User: The target is a bacterial DUF4031 domain-containing protein.

Target sequence: MILTDKGGHLVSDTSLEELHGFAVHIGLRRSWFQGVRKRHPHYDLTTPRKRSQAVAAGAVVVSSKELVRRMKKITFKARLVI

Starting antibody Fv: VH: QVQLQESGPGLVKPSETLSLTCTVSGFSTSYYFVHWVRQAPGKGLEWLGVIFDADNTYYNTPFTSRLTISVDTSKNQFSLKLSSVTAADTAVYYCARGTYLGFDHWGQGTLVTVSS VL: EIVLTQSPDFQSVTPKEKVTITCRASQSVFNFLHWYQQKPDQSPKLLIKHASTLQSGIPSRFSGSGSGTDFTLTINSLEAEDAATYYCQQDYEHPFTFGQGTKLEIK

A model of the two together, with the target as the first chain:
């Protein structure tokens, strides 16, 4: 599931592949992907237009607390694959 | 009812600029993105590019120096310009609505022939 | 750039038979692979999205499978109207790419 919050973070609770494919579809560049070293892999949605585009494309709005909670689950999985 | 319609000149001389318009209706150009795809006669489909915002376009690698894609949201129109054309640019040109789940609607296509 | 290689390039088939078309990606596209049908002088038509999800209005004899690099389109009981060229397409990363196409003809 693709998730976003009021802070404009775009994440996946499933996989990095899901996140990257979704991001490409709404015009985010792969080089804008960040937060791996902070165990918070995400894209930033820096404008209201981009945030609306993400929601229209299927991103689910959650609280920042819920987003962090789901990201801990993905970060553990991603570490094992590195 | 989602509709896309390509239009433009059917014949373009070598070295000139190919210019096409895609007129859309039935969906928001703020939430759905229009892609350009072409097909040379008897050949496969080739993705050309997409515009997400005025400053955010993506072009297929061979076209980065020759291709310009733009949008006029007040007219619900997308434009394609391909400069310095050759016979290799002869193709049917399509516009298609991109979703997270593929290209779900296509225009009927317009044939552009590059010939002297 | 992700190259999609379809197999076969061409197949002559008998109605009611099962047809299988494959698409192999040069690197993983996860499930960001879609299938299109194109009849002569027509625009492409979306059949299968995200490897295996049937597009609304498409007959259930069409199905898709696979993930990562190896994908399959299946027509379980070929109809005469299925004579067309079939393309796979990835939208996992720019540039988006299509397979070279598979042409099906009726015997």
């Amino acid at each position: 599931m693709i998730l976003t919050d009021k802070g404009g973070h775009l994440v996946s609770d499933t996989s990095l592949e899901e996140l990257h494919g979704f991001a490409v579809h709404i015009g985010l560049r792969r080089s804008w992907f960040q937060g791996v070293r902070k165990r918070h892999p995400h894209y930033d949605l820096t404008t209201p237009r981009k945030r609306s585009q993400a929601v229209a494309a299927g991103a689910v709005v959650v609280s920042s607390k819920e987003l962090v909670r789901r990201m801990k689950k993905i970060t553990f999985k991603a570490r094992l694959v590195i | 009812q989602v509709q896309l319609q390509e239009s433009g000149p059917g014949l373009v001389k070598p070295s000139e600029t190919l210019s096409l318009t895609c007129t859309v209706s039935g969906f928001s150009t703020s939430y759905y993105f229009v892609h350009w795809v072409r097909q040379a006669p008897g050949k496969g489909l080739e993705w050309l590019g997409v515009i997400f915002d005025a400053d955010n376009t993506y072009y297929n690698t061979p076209f980065t120096s020759r291709l310009t894609i733009s949008v006029d949201t007040s007219k619900n129109q997308f434009s394609l310009k391909l400069s310095s054309v050759t016979a290799a640019d002869t193709a049917v040109y399509y516009c298609a609505r991109g979703t997270y789940l593929g290209f779900d609607h296509w225009g009927q296509g317009t044939l552009v022939t590059v010939s002297s | 750039e992700i190259v999609l290689t379809q197999s076969p390039d061409f197949q002559s088939v008998t109605p009611k038979e099962k047809v299988t078309i494959t698409c192999r990606a040069s690197q993983s596209v996860f499930n960001f692979l879609h299938w299109y049908q194109q009849k002569p002088d027509q625009s492409p038509k979306l059949l299968i999205k995200h490897a295996s999800t049937l597009q609304s209005g498409i007959p259930s004899r069409f199905s898709g499978s696979g993930s990562g690099t190896d994908f399959t389109l299946t027509i379980n009981s070929l109809e005469a109207e299925d004579a067309a060229t079939y393309y796979c397409q990835q939208d996992y990363e720019h540039p988006f790419t299509f397979g070279q196409g598979t042409k099906l003809e009726i015997k």

Expert: All structures and binding outcomes here are computational predictions, and none has been measured.

User: With each chain numbered sequentially, H: and L: marking the binder's heavy and light chains, and target residues unprefixed, the first round makes S to L at position H:30 and G to A at position H:98. What happens?

Expert: Predicted affinity rises sharply, and this variant becomes the incumbent, the design that further substitutions build on. In CDR-H1, H:L30 keeps the serine's backbone hydrogen bond to Q53. In CDR-H3, H:A98 only grazes H25, as the glycine does. These contacts do not explain the gain, and neither substitution can be credited alone.

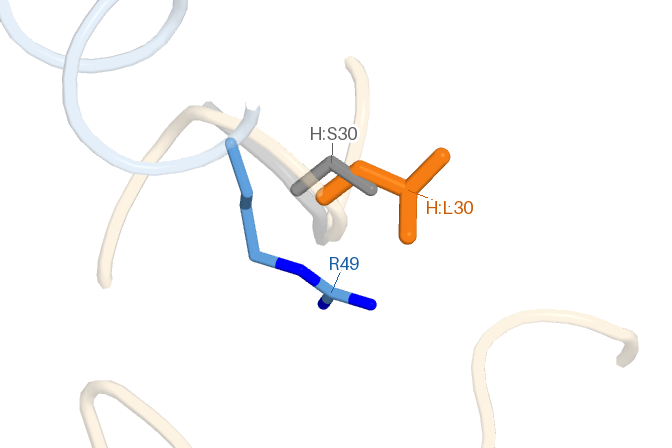
S to L at position H:30, with the old side chain in gray, the new one in orange and target residue R49 in blue. The close-ups each come from a single predicted structure, whose polar contacts are dashed; some don't hold up in repeat predictions, and the text doesn't count them.

User: What about Y to E at position H:100 with F to N at position L:30?

Expert: Predicted affinity falls steeply, so the incumbent stays. Its H:Y100 rests against G21, F22 and H25, while L:F30 in CDR-L1 lies against E17. The variant cannot be placed reliably on the target, so its contacts are unknown. Smaller polar side chains probably cover this helical surface less well than rings do.

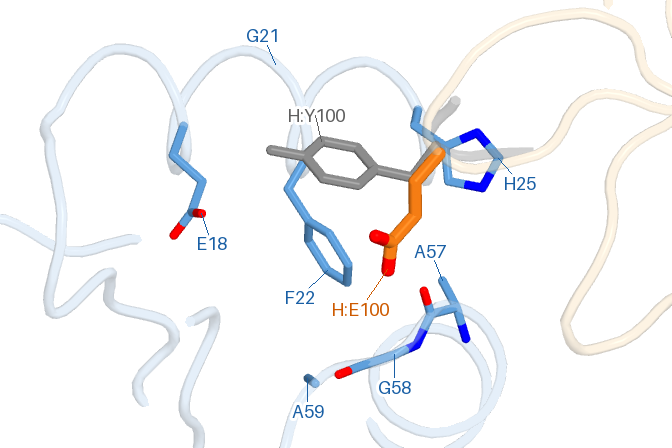
Y to E at position H:100 near target E18, G21, F22 and H25, with the variant overlaid on the earlier design's pose.

User: And Y to W at both positions H:58 and H:100?

Expert: The modelled interface improves, and both tryptophans join the incumbent. In CDR-H2, H:Y58 touches and hydrogen-bonds to R29, whereas H:W58 gives up that bond and spreads across V24, G27, L28 and R29. H:W100 keeps G21, F22 and H25 and also reaches E18. Broader coverage by the larger rings plausibly accounts for the joint gain.

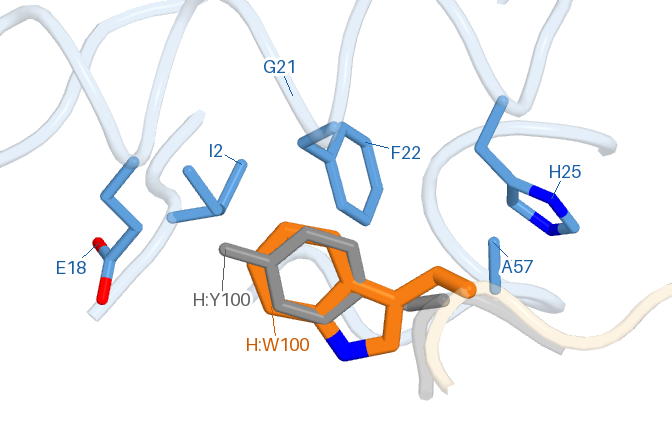
Y to W at position H:100, shown with target I2, E18, G21, F22 and H25.

User: How does W to H at position H:58 fare alongside T to Y at position H:99?

Expert: The modelled interface deteriorates, and neither is kept. H:H58 retains only R29 from the tryptophan's patch. H:Y99 trades a faint touch on H25 for a hydrogen bond to the A56 backbone, while neighbouring H:W100 loses E18. The lost packing seems to outweigh the new bond.

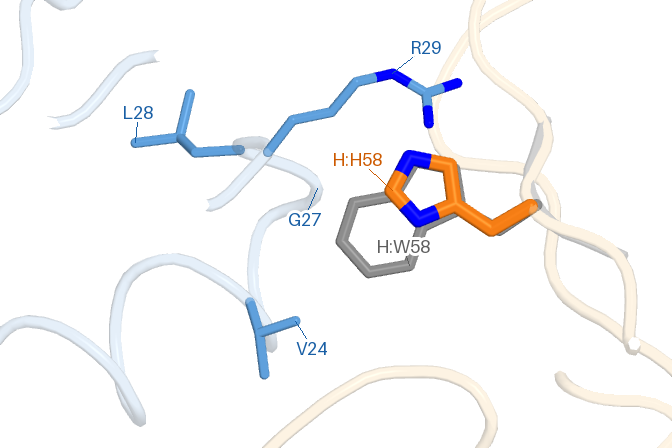
W to H at position H:58 beside target V24, G27, L28 and R29.

User: The next round pairs N to E at position H:56 with A to Y at position H:98. What follows?

Expert: A large fall in predicted affinity leaves the incumbent in place. There, H:N56 hydrogen-bonds to the G27 backbone and H:A98 skims H25. No dependable binding arrangement emerges for the variant. Tyrosine may be too bulky at H:98, or glutamate may fit poorly by the target's loop, but both ideas are conjecture.

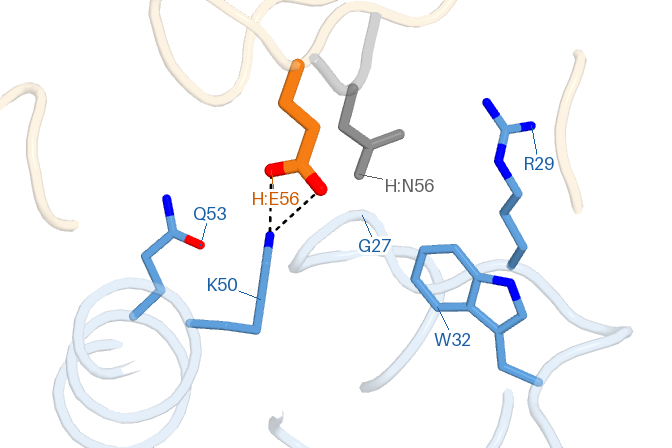
N to E at position H:56, shown with target G27, R29 and K50.

User: What comes of F to Q at position H:52 and F to T at position L:30?

Expert: Predicted affinity drops far below the incumbent's, and the pair is discarded. H:F52 in CDR-H2 covers H25, I26 and G27, and L:F30 meets E17. The variant's placement is too uncertain to assign new contacts. Losing both rings probably removes useful nonpolar surface from separate parts of the interface.

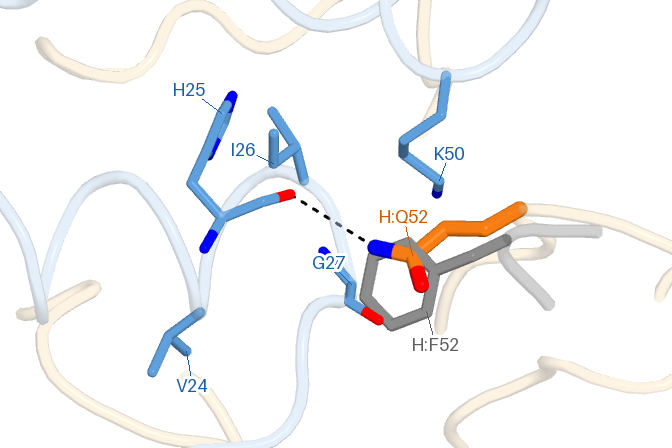
F to Q at position H:52 near target H25, I26 and G27.

User: And F to A at position H:33 with W to Y at position H:100?

Expert: Predicted affinity falls, so the incumbent holds. H:F33 sits against I26 and Q53, whereas alanine makes no lasting contact. H:Y100 keeps F22 and forms a backbone hydrogen bond to H25, but lacks the tryptophan's wider reach. CDR-H1 also rearranges: the H:L30 backbone bond moves from Q53 to R49, H:Y31 loses Q53 and A56, and H:Y32 picks up A56. The smaller side chains likely leave the surface less well filled.

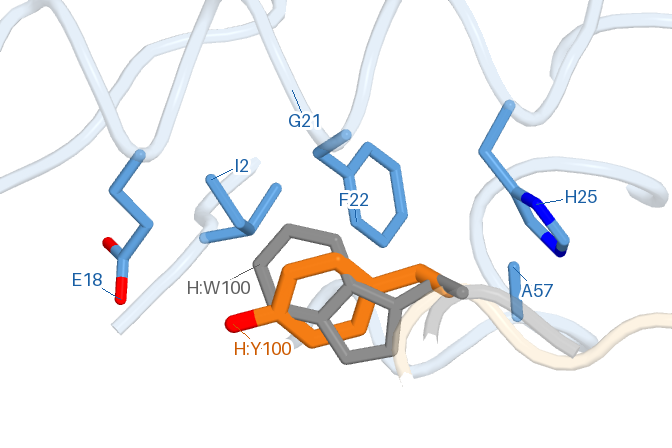
W to Y at position H:100, shown with target E18, G21, F22 and H25.

User: What do L to D at position H:30 and F to E at position L:32 do?

Expert: The modelled interface deteriorates severely, and neither carries forward. H:D30 keeps the backbone bond to Q53 and adds a salt bridge to R49. However, L:F32 lies against E18 and G21, and L:E32 retains only G21. A negative charge near the acidic E17 and E18 may be repelled, though losing the leucine could also matter.

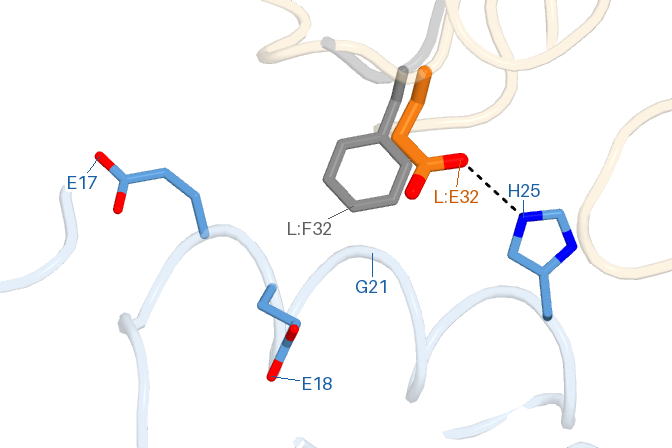
F to E at position L:32 beside target E17, E18 and G21.

User: How about N to D at position H:56 with D to T at position L:91?

Expert: Predicted affinity rises, making this the new incumbent. H:D56 loses the asparagine's bond to the G27 backbone and only brushes G27 and K50. In CDR-L3, L:T91 lightly touches G21 and V24, where the aspartate grazes V24. Elsewhere H:F33 gains H25, H:D53 loses its salt bridge to K50, and L:Y92 loses G21. The contacts offer no clear explanation. Perhaps a negative charge is better accommodated near K50 than beside nonpolar V24.

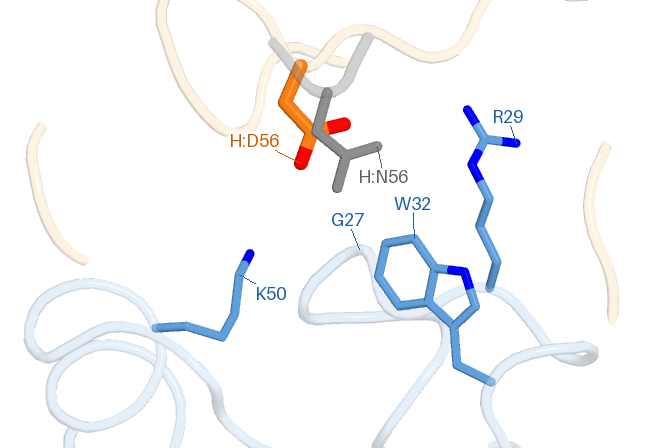
N to D at position H:56, shown with target G27, R29 and K50.

User: What is the result of T to E at position H:99 and Y to H at position L:92?

Expert: Predicted affinity falls heavily, and the incumbent is unchanged. H:T99 now has a backbone hydrogen bond to H25, while H:E99 finds no stable partner. L:H92 keeps the backbone bond to R30 and adds hydrogen bonding and packing there, but abandons the tyrosine's contacts with E17 and H20. H:L30 also loses its bond to Q53. A new salt bridge from H:D56 to K50 and contact between H:W100 and G21 apparently cannot compensate.

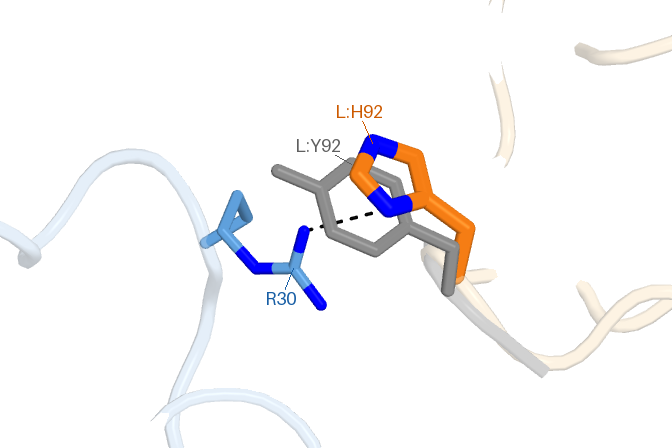
Y to H at position L:92 near target R30, with the old binder overlaid on the new pose.

User: Suppose Y to H at position L:92 comes with Y to K at position H:32 instead?

Expert: The modelled interface again deteriorates greatly, so both tyrosines stay. H:Y32 only skims A56, and lysine holds no consistent contact. L:H92 merely brushes its surroundings, without the tyrosine's packing on E17 and H20 or its bond to R30. H:L30 exchanges its Q53 bond for packing against Q53 and A56, while H:Y31 loses S52 and replaces H:T99 in bonding to H25. The shared substitution casts suspicion on L:H92, although it never appears alone.

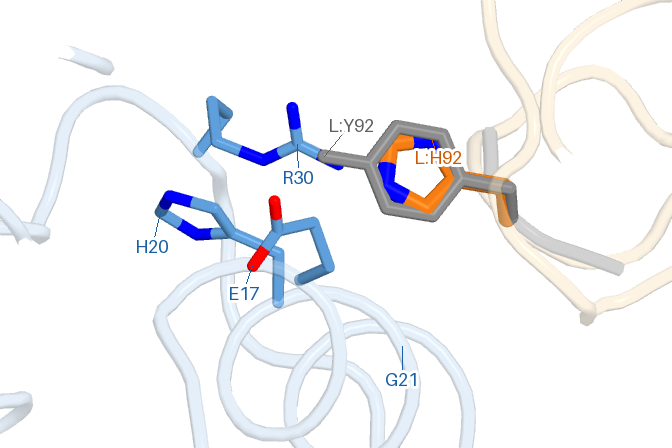
Y to H at position L:92, shown with target E17, H20, G21 and R30.

User: And F to Y at position H:52 with H to V at position L:94?

Expert: Predicted affinity is essentially level, and the incumbent remains. H:Y52 preserves the contacts with I26, G27 and Q53 and adds a hydrogen bond to the V24 backbone. L:V94 sits more firmly against V24 than histidine does, and H:T57 gains a backbone bond to R29. The pair seems tolerated, perhaps because the ring at H:52 survives, but the added contacts bring no evident benefit.

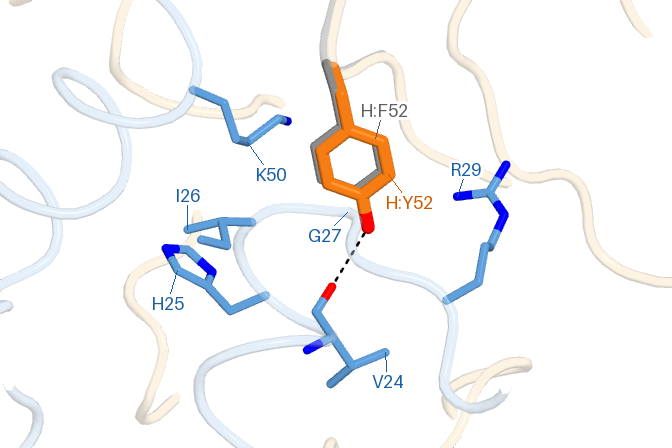
F to Y at position H:52 beside target V24, I26 and G27.

User: What happens with F to P at position H:33 and F to E at position L:32?

Expert: There is a steep fall in predicted affinity, and both are rejected. H:P33 keeps H25 but loses the phenylalanine's contacts with I26 and Q53. L:E32 keeps G21 but loses E17 and E18. H:F52 and H:W100 gain interactions with H25, and H:D56 bridges to K50, without rescuing the design. Lost aromatic packing and charge repulsion are plausible causes, and proline may also distort CDR-H1.

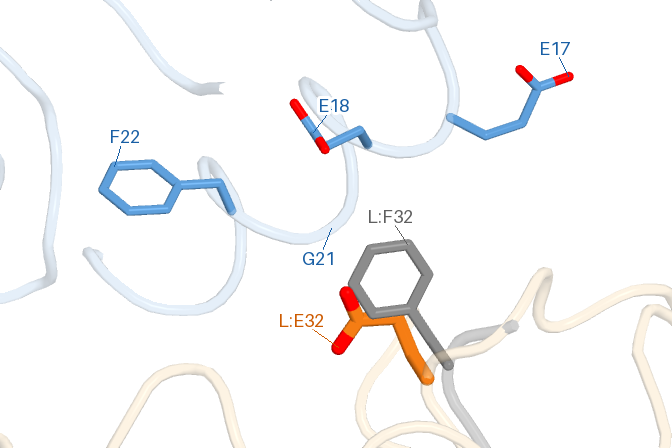
F to E at position L:32 near target E17, E18, G21 and F22.

User: How does F to Y at position H:33 do with Y to R at position L:92?

Expert: The modelled interface deteriorates, leaving the incumbent ahead. H:Y33 retains H25, I26 and Q53 and adds hydrogen bonds to Q53 and the I26 backbone. L:R92 gives up E17, H20 and R30 for a glancing touch on V24. That loss looks the likelier cause, but the effect of H:Y33 alone is unknown.

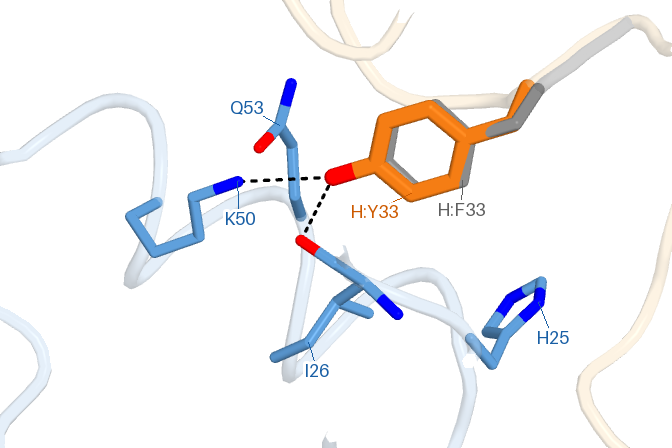
F to Y at position H:33, shown with target H25, I26 and Q53.

User: What about W to H at position H:58 with T to I at position L:91?

Expert: Predicted affinity falls sharply, and neither is adopted. H:H58 holds G27 and R29 but loses V24 and L28. L:I91 only grazes V24, dropping the threonine's light touch on G21. Next to it, L:Y92 loses H20 and its bond to R30, and the backbone bond to H25 passes from H:T99 to H:W100. The smaller ring probably costs coverage, while isoleucine may disturb CDR-L3.

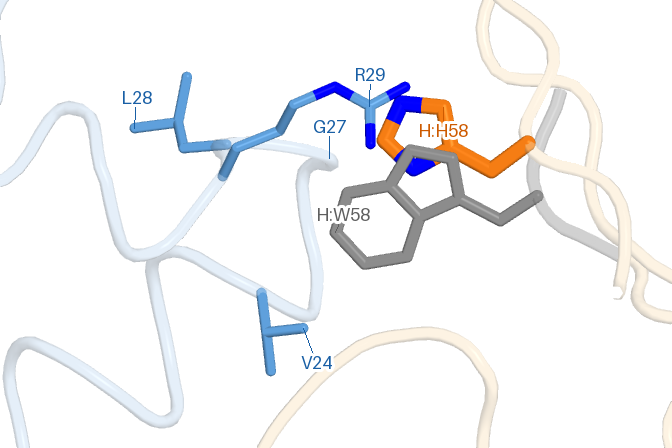
W to H at position H:58 near target V24, G27, L28 and R29.

User: Which design is best overall?

Expert: The incumbent from round nine, whose predicted affinity is far above that of the start. It carries H:L30, H:D56, H:W58, H:A98, H:W100 and L:T91, and its interface is modelled with confidence.

Its sequence: VH: QVQLQESGPGLVKPSETLSLTCTVSGFSTLYYFVHWVRQAPGKGLEWLGVIFDADDTWYNTPFTSRLTISVDTSKNQFSLKLSSVTAADTAVYYCARATWLGFDHWGQGTLVTVSS VL: EIVLTQSPDFQSVTPKEKVTITCRASQSVFNFLHWYQQKPDQSPKLLIKHASTLQSGIPSRFSGSGSGTDFTLTINSLEAEDAATYYCQQTYEHPFTFGQGTKLEIK

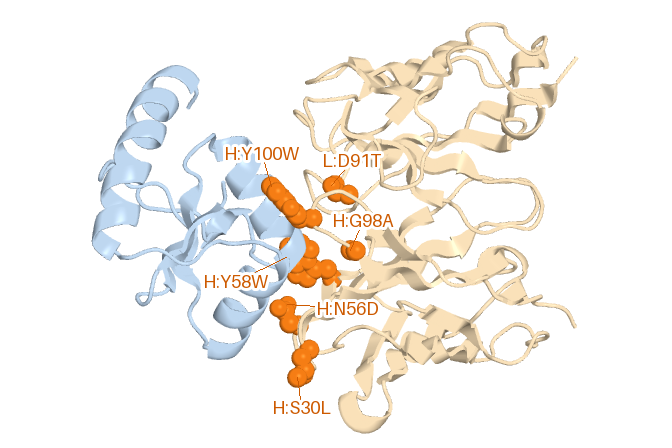
The whole final complex, with the target in pale blue, the binder in pale orange and side chains that differ from the start as orange spheres.

User: What does this target want from a binder?

Expert: The predictions favor broad aromatic coverage of the target from E17 to R29. Tryptophan suits H:58, over V24 and the G27 to R29 loop, and H:100, against I2, E18, F22 and H25. Rings at H:33 and H:52 cover I26 and its neighbours, with tyrosine apparently tolerated at H:52. L:F30, L:F32 and L:Y92 gather around E17, with L:Y92 also reaching H20 and R30, and L:F96 meets V24.

Around this core, H:Y31 lies against S52, Q53 and A56, acidic H:D53 pairs with R49, and H:L30 and H:T99 make backbone bonds to Q53 and H25 respectively. Leucine at H:30 with alanine at H:98 is favored as a pair, as is aspartate at H:56 with threonine at L:91.

The predictions argue against shrinking the contacting rings, placing glutamate at L:32 or H:100 near the target's own glutamates, and replacing L:Y92 with histidine or arginine. Since every round changes two positions, these individual preferences are inferences. Across the series, an extra hydrogen bond or salt bridge repeatedly fails to preserve predicted affinity when a contacting ring is removed or made smaller.